# Designing a minibinder against ceramide kinase

Target, ceramide kinase: MGATGAAEPLNSVLWVKQQRCAVSLEPARALLRWWRSPGPGAGAPGADACTVPVSEIIAVEETDVHGKHHSSGKWQKMEKPYAFTVHCVKRARRHRWKWAQVTFWCPEEQLCHLWLQTLREMLEKLTSRPKHLLVFINPFGGKGQGKRIYERKVAPLFTLASITTDIIASSVLAETACSARCCTV

Starting binder: QSDIDFAKALNMPEPVAKLIVYDNDDDDGDDDDNALTIYFVPANDSLTIEEKLKAVIEFIKSQ

Structure prediction before any mutation:
């Protein structure tokens, strides 16, 4: 009983892909789950419920819908004008992962910010969640494209996860990897 | 062996490592020479950049 964790589950009715969903965050299990709930009751999760472990969440961000209200007018008529987006990973095949994004639409601003805050607090408690990294790059790695691969593939994910970096290119790494250290020395 | 992949550096969030290491969806062909040699090191206030570089070098040698 005392081992159920300190935080209460967070449960809300939110909209995902224009479908009314029950959405549940279970802090003790660190699971984000949602399932369609078209009736006024909060139904129970079925076998088709979506589940994302918090450990597989990269980041959460408030979805900017205000600019679209000014440009199109249609957003001004939405009953759910607030949204947050969960960036996570989804297993594509046996050994492949892909970037996935799920947007949750909220009827109230305070509810949106509550979800954002709660998810971010859980993410900050993960053991492998640094704020700043040093990135050492072999300048000849990746067929000489190591820095470009980093900037194109890695840096956007670090930015999303609020990780700042200092990039250090070092020819010593190239010499070490090649094991050619005895040629001139 | 100089095949050091990104995910062996356990210094980033798990889902980011999964995307960096295991997202090779349309990288076709001759990548056997492109051992990715990017190393991610935590910002430890007690170690200098040179000390961290030395640690990376020792890690490479241990492969």
């Amino acid at each position: 009983m005392g081992a159920t964790g300190a935080a209460e589950p967070l449960n809300s009715v939110l909209w995902v892909k224009q479908q009314r969903c029950a959405v549940s965050l279970e802090p003790a299990r660190a699971l984000l789950r949602w399932w369609r709930s078209p009736g006024p009751g909060a139904g129970a999760p079925g076998a088709d419920a979506c589940t994302v472990p918090v450990s597989e969440i990269i980041a959460v961000e408030e979805t900017d819908v205000h600019g679209k209200h000014h440009s199109s007018g249609k957003w001004q008529k939405m009953e759910k004008p607030y949204a947050f987006t969960v960036h996570c990973v989804k297993r594509a095949r046996r050994h492949r992962w892909k970037w996935a994004q799920v947007t949750f639409w909220c009827p109230e601003e305070q509810l949106c910010h509550l979800w954002l805050q709660t998810l971010r607090e859980m993410l900050e408690k993960l053991t492998s969640r640094p704020k700043h990294l040093l990135v050492f790059i072999n300048p000849f790695g990746g067929k000489g494209q190591g820095k470009r691969i980093y900037e194109r593939k890695v840096a956007p994910l670090f930015t999303l996860a609020s990780i700042t970096t200092d990039i250090i290119a070092s020819s010593v790494l190239a010499e070490t990897a090649c094991s050619a250290r005895c040629c001139t020395v | 062996q100089s095949d050091i992949d990104f995910a062996k550096a356990l210094n980033m969030p798990e889902p980011v490592a999964k995307l960096i290491v295991y997202d090779n969806d349309d990288d076709d062909g001759d990548d056997d020479d492109n051992a990715l040699t990017i190393y991610f090191v935590p910002a430890n206030d007690s170690l200098t950049i040179e000390e961290k570089l030395k640690a990376v070098i020792e890690f490479i040698k241990s492969q």

All structures and binding outcomes described here were computed, and none was measured.

## The first helix and the strand pairing

Trial 1 put arginine in place of Ala7 in the binder's first helix, and the modelled interface improved, making this the current lead. Alanine had no lasting contact, whereas arginine formed a salt bridge with target Glu56. The binder also shifted: its Phe6 reached target Val89, Leu157 and Phe158, while its Met12 and Pro13 lost contacts. The gain therefore need not have come from the charge pair.

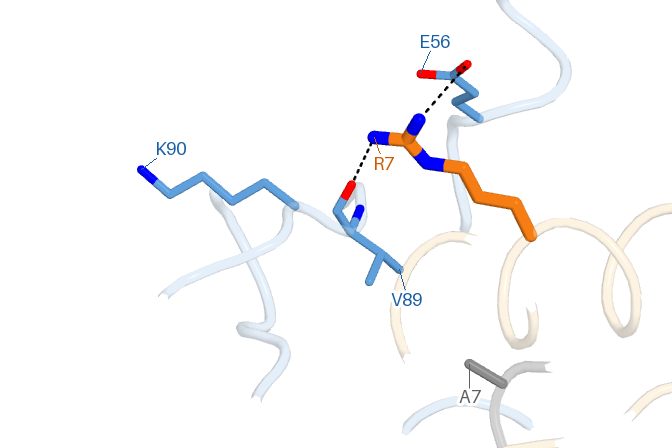
Arginine (orange) in place of Ala7 (gray, old binder laid onto the new pose), with target Glu56, Val89 and Lys90 in blue. The close-ups each come from a single predicted structure, whose polar contacts are dashed; the discussion ignores those that don't recur across predictions.

With tryptophan in place of Val41 and isoleucine in place of Val56, trial 2 ranked far worse. Binder position 41, on the second strand, kept its backbone hydrogen bond to target Leu134 but lost target Phe136, which position 56 in the second helix still touched. The larger side chains may have fitted poorly around that ring, though neither was tested alone.

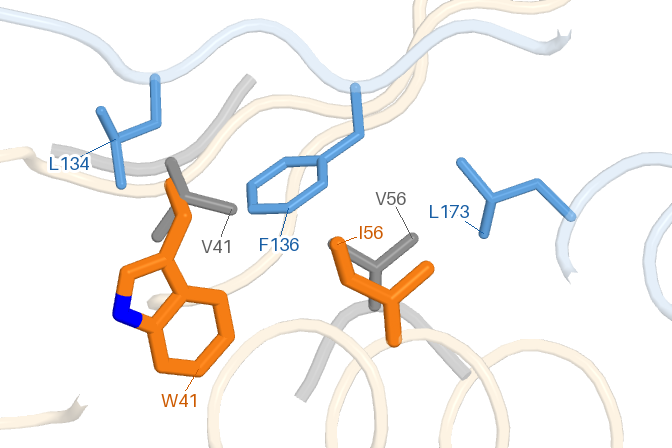
Tryptophan in place of Val41 and isoleucine in place of Val56, with target Leu134, Phe136 and Leu173.

Trial 3, glycine in place of Arg7, ranked about level with the current lead, so arginine stayed. The salt bridge to target Glu56 vanished, and one appeared between binder Asp5 and target Arg91. Either the first mattered little or the second compensated.

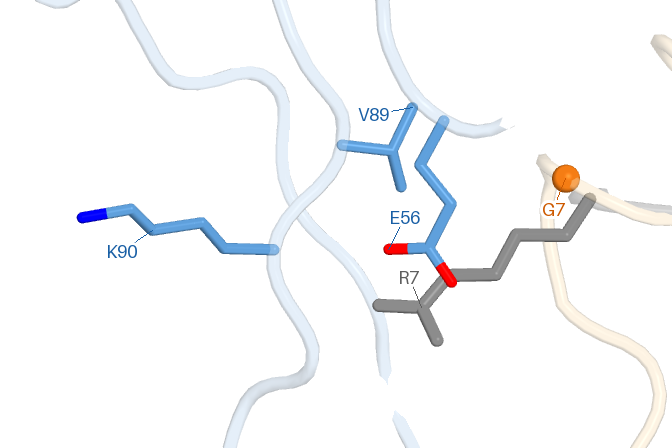
Glycine in place of Arg7, with target Glu56, Val89 and Lys90.

## The first strand and the second helix

Trial 4 combined tyrosine in place of Leu19, serine in place of Tyr22 and leucine in place of Ile49, and was predicted to bind more weakly. Binder position 19 still met target Val154, but the small serine only grazed target Arg96, and position 49 lost target Ile168. Reduced packing at either site could explain the decline, and the changes were dropped.

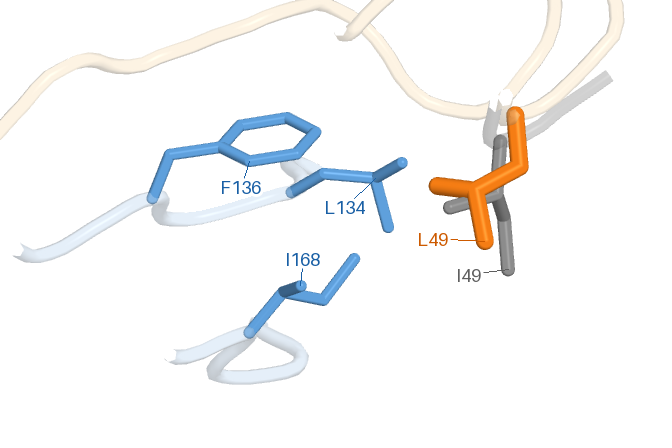
Leucine in place of Ile49, with target Leu134, Phe136 and Ile168.

Tyrosine in place of Ile60 left the modelled interface about as good in trial 5, and was not kept. From the second helix, the ring touched target Ala177 as well as Thr176, but binder Leu53 lost target Leu173, perhaps offsetting the added contacts.

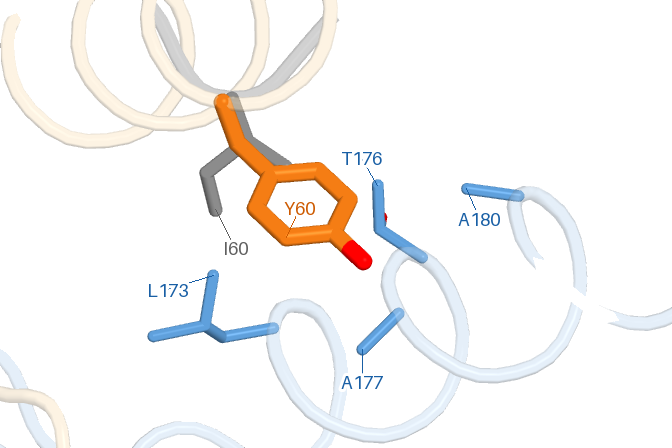
Tyrosine in place of Ile60, with target Leu173, Thr176, Ala177 and Ala180.

## The loops

Trial 6 introduced tyrosine in place of Asp3, valine in place of Ala9 and leucine in place of Asp23; it ranked better and became the current lead. Where aspartate had only brushed target Trp97, binder Tyr3 hydrogen-bonded to target Glu56 and lay against target Arg91. Valine offered a larger nonpolar surface to target Phe158. Binder Leu23 stayed against target Ile149 but gave up a salt bridge to target Arg152 and a backbone hydrogen bond to target Lys153. Added nonpolar packing plausibly outweighed these losses, although no single change could be credited.

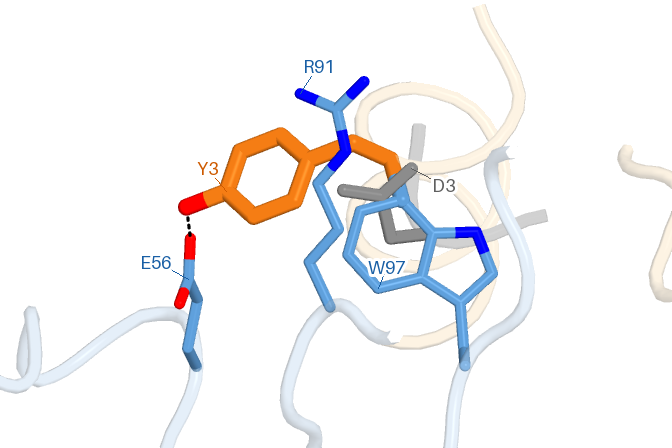
Tyrosine in place of Asp3, with the old binder laid onto the new pose, beside target Glu56, Arg91 and Trp97.

In trial 7, glutamate in place of Asn44 made no real difference to predicted binding and was set aside. The asparagine, in a binder loop, had no regular partner, while glutamate hydrogen-bonded to the backbone of target Lys131 and His132. Such bonds may do little more than replace those made with water.

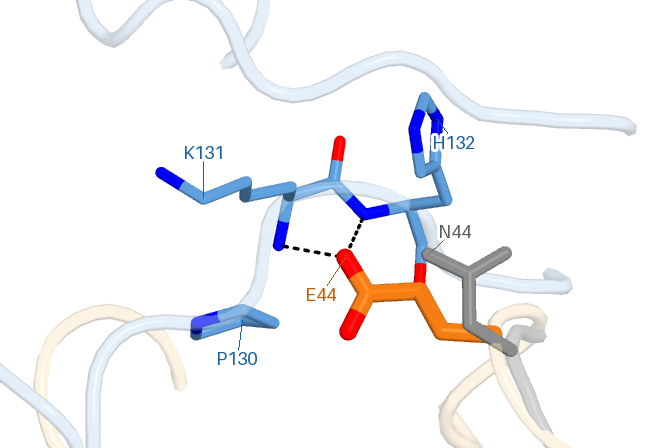
Glutamate in place of Asn44, with target Pro130, Lys131 and His132.

Leucine in place of Gln1, tyrosine in place of Asn11 and glycine in place of Tyr22 together ranked about the same in trial 8, leaving the current lead standing. Binder Tyr11 preserved the hydrogen bond to the backbone of target Ser55 and added packing there and on target Thr127 and Arg129. Glycine lost target Arg96, and leucine lost a faint contact with target His95. Gains and losses may have cancelled.

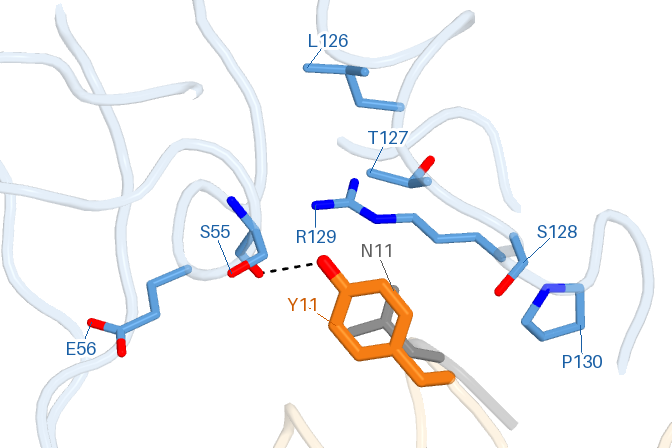
Tyrosine in place of Asn11, with target residues including Ser55, Thr127 and Arg129.

Trial 9 tested isoleucine in place of Leu23, threonine in place of Val41 and glutamate in place of Asn44; predicted binding held steady, and none was adopted. Isoleucine kept target Ile149 and added a backbone hydrogen bond to target Lys153, threonine reproduced valine's contacts, and glutamate touched target His132. The first two changes roughly preserved side-chain size, which may explain the even result.

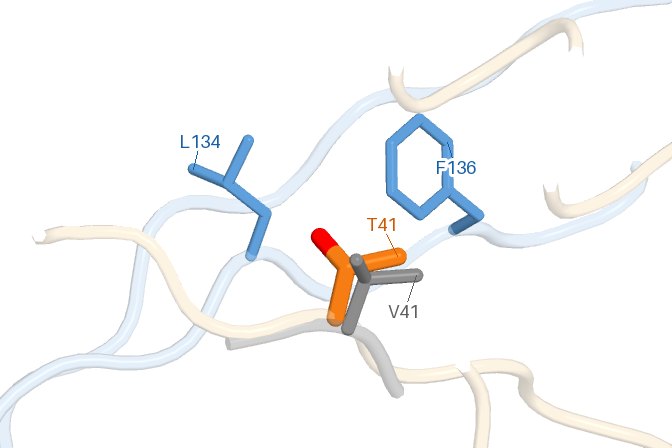
Threonine in place of Val41, with target Leu134 and Phe136.

## The two helices

Trial 10 paired methionine in place of Phe6 with threonine in place of Val41, and the design was predicted to bind more tightly. Both entered the current lead. Phenylalanine had been resting on target Val89 and Trp97, whereas the flexible methionine settled on the nonpolar pair Leu157 and Phe158 in a target helix. Threonine again matched valine's contacts with target Leu134 and Phe136. Methionine was thus the likelier cause, though it was never isolated.

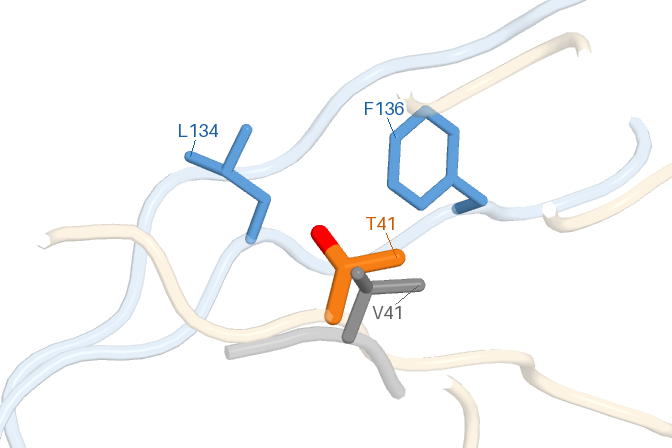
Threonine in place of Val41, beside target Leu134 and Phe136.

Valine in place of Arg7 left the ranking essentially unchanged in trial 11, and arginine remained. In the current lead it lay against target Glu56, Val89 and Trp97; valine reached only the glutamate, while binder Asn11 gained a backbone hydrogen bond to target Ser128. As with glycine, the long charged side chain appeared dispensable.

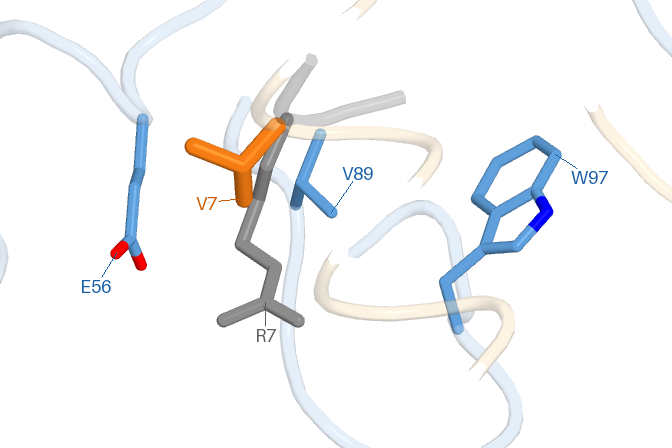
Valine in place of Arg7, with target Glu56, Val89 and Trp97.

With lysine in place of Pro13 and methionine in place of Ile60, the modelled interface improved in trial 12, and both were carried forward. Lysine only skimmed target Ser128, from a loop position that had lacked a stable contact. Methionine spread across target Leu173, Thr176 and Ala177, where isoleucine had met only the threonine. A pliable chain may suit this helical surface better than a branched one or tyrosine's rigid ring, although removing proline could also have helped.

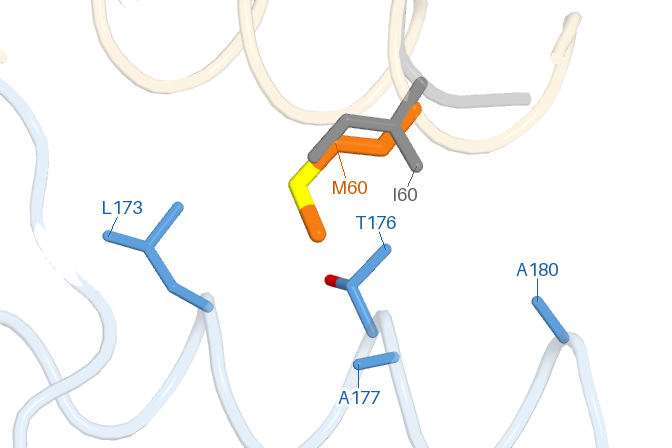
Methionine in place of Ile60, with target Leu173, Thr176, Ala177 and Ala180.

## Around target Tyr150 and Phe158

Trial 13 had asparagine in place of Lys13, leucine in place of Ile38 and valine in place of Phe40, and ranked on a par with the current lead, which stayed. On the second strand, leucine added target Val135, Ile137 and Val154 to the existing contact with Tyr150. Valine kept target Val135 but lost Leu133, Tyr150 and Phe158, and asparagine remained marginal. One strand position seemed to make up for the other.

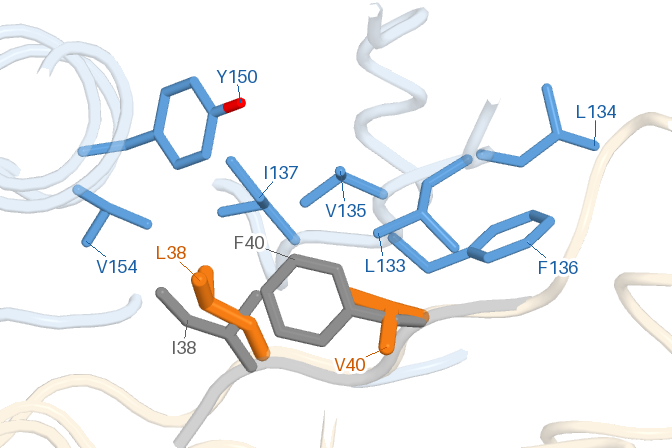
Leucine in place of Ile38 and valine in place of Phe40, with target residues including Val135, Ile137, Tyr150 and Val154.

Trial 14 used tryptophan in place of Met6, valine in place of Leu10 and methionine in place of Leu23, and the modelled interface deteriorated sharply. Tryptophan kept target Phe158 but traded Leu157 for Ile58 and Val89. Valine lost the backbone hydrogen bond to target Arg129, while methionine still met target Ile149. Binder Tyr3, Ile4 and Arg7 also lost contacts, suggesting that the bulky ring or valine, a poor helix former, had disturbed this segment. The changes were discarded.

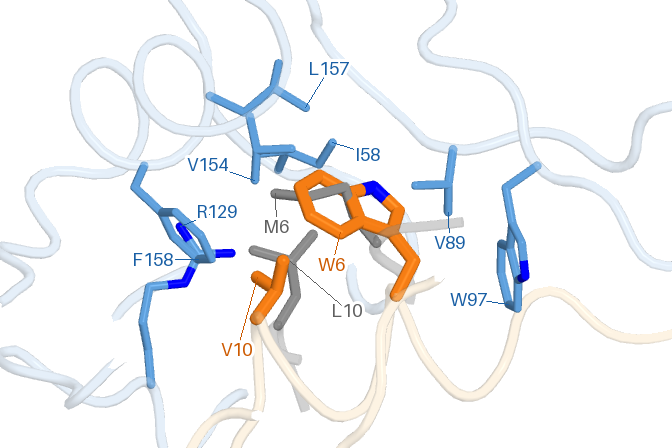
Tryptophan in place of Met6 and valine in place of Leu10, with target residues including Ile58, Val89, Arg129, Leu157 and Phe158.

Threonine in place of Ser2 and tyrosine in place of Phe40 gave much the same predicted binding in trial 15, and were not retained. Threonine made fuller contact with target Lys153. Tyrosine held target Leu133 and Val135 but lost Tyr150 and Phe158. New contacts elsewhere, including binder Leu19 on target Phe158, may have compensated.

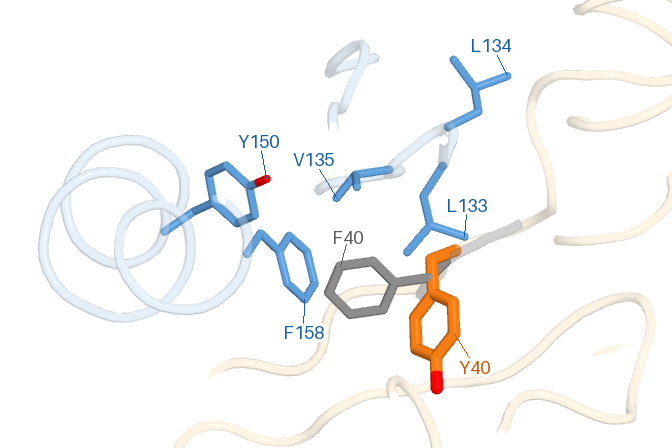
Tyrosine in place of Phe40, with target Leu133, Leu134, Val135, Tyr150 and Phe158.

## The whole interface

The best design came from trial 12. It ranked far better than the start, and its interface was predicted with confidence. Its changed residues were Tyr3, Met6, Arg7, Val9, Lys13, Leu23, Thr41 and Met60.

Final binder: QSYIDMRKVLNMKEPVAKLIVYLNDDDDGDDDDNALTIYFTPANDSLTIEEKLKAVIEFMKSQ

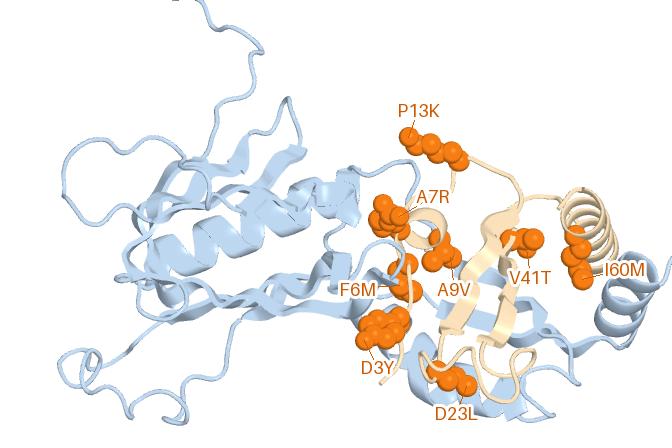
The final complex, with the target pale blue, the binder pale orange and side chains that differ from the start as orange spheres.

The predictions favored a binder whose Tyr39, Thr41 and Ala43 paired backbone to backbone with target Phe136, Leu134 and His132. Valine or threonine suited binder position 41, while positions 38 and 40 accepted several largely nonpolar combinations. On either side, the favored designs set binder Met6 and Val9 against target Phe158, and binder Met60 against target Leu173, Thr176 and Ala177. They also carried tyrosine and leucine rather than aspartates at binder positions 3 and 23, though all these gains came in groups.

Binder position 7 tolerated very different side chains, and extra hydrogen bonds at position 44 brought no predicted benefit. The combinations to avoid were those that included tryptophan at binder position 6 or 41, or that loosened packing on target Arg96 and Ile168 together.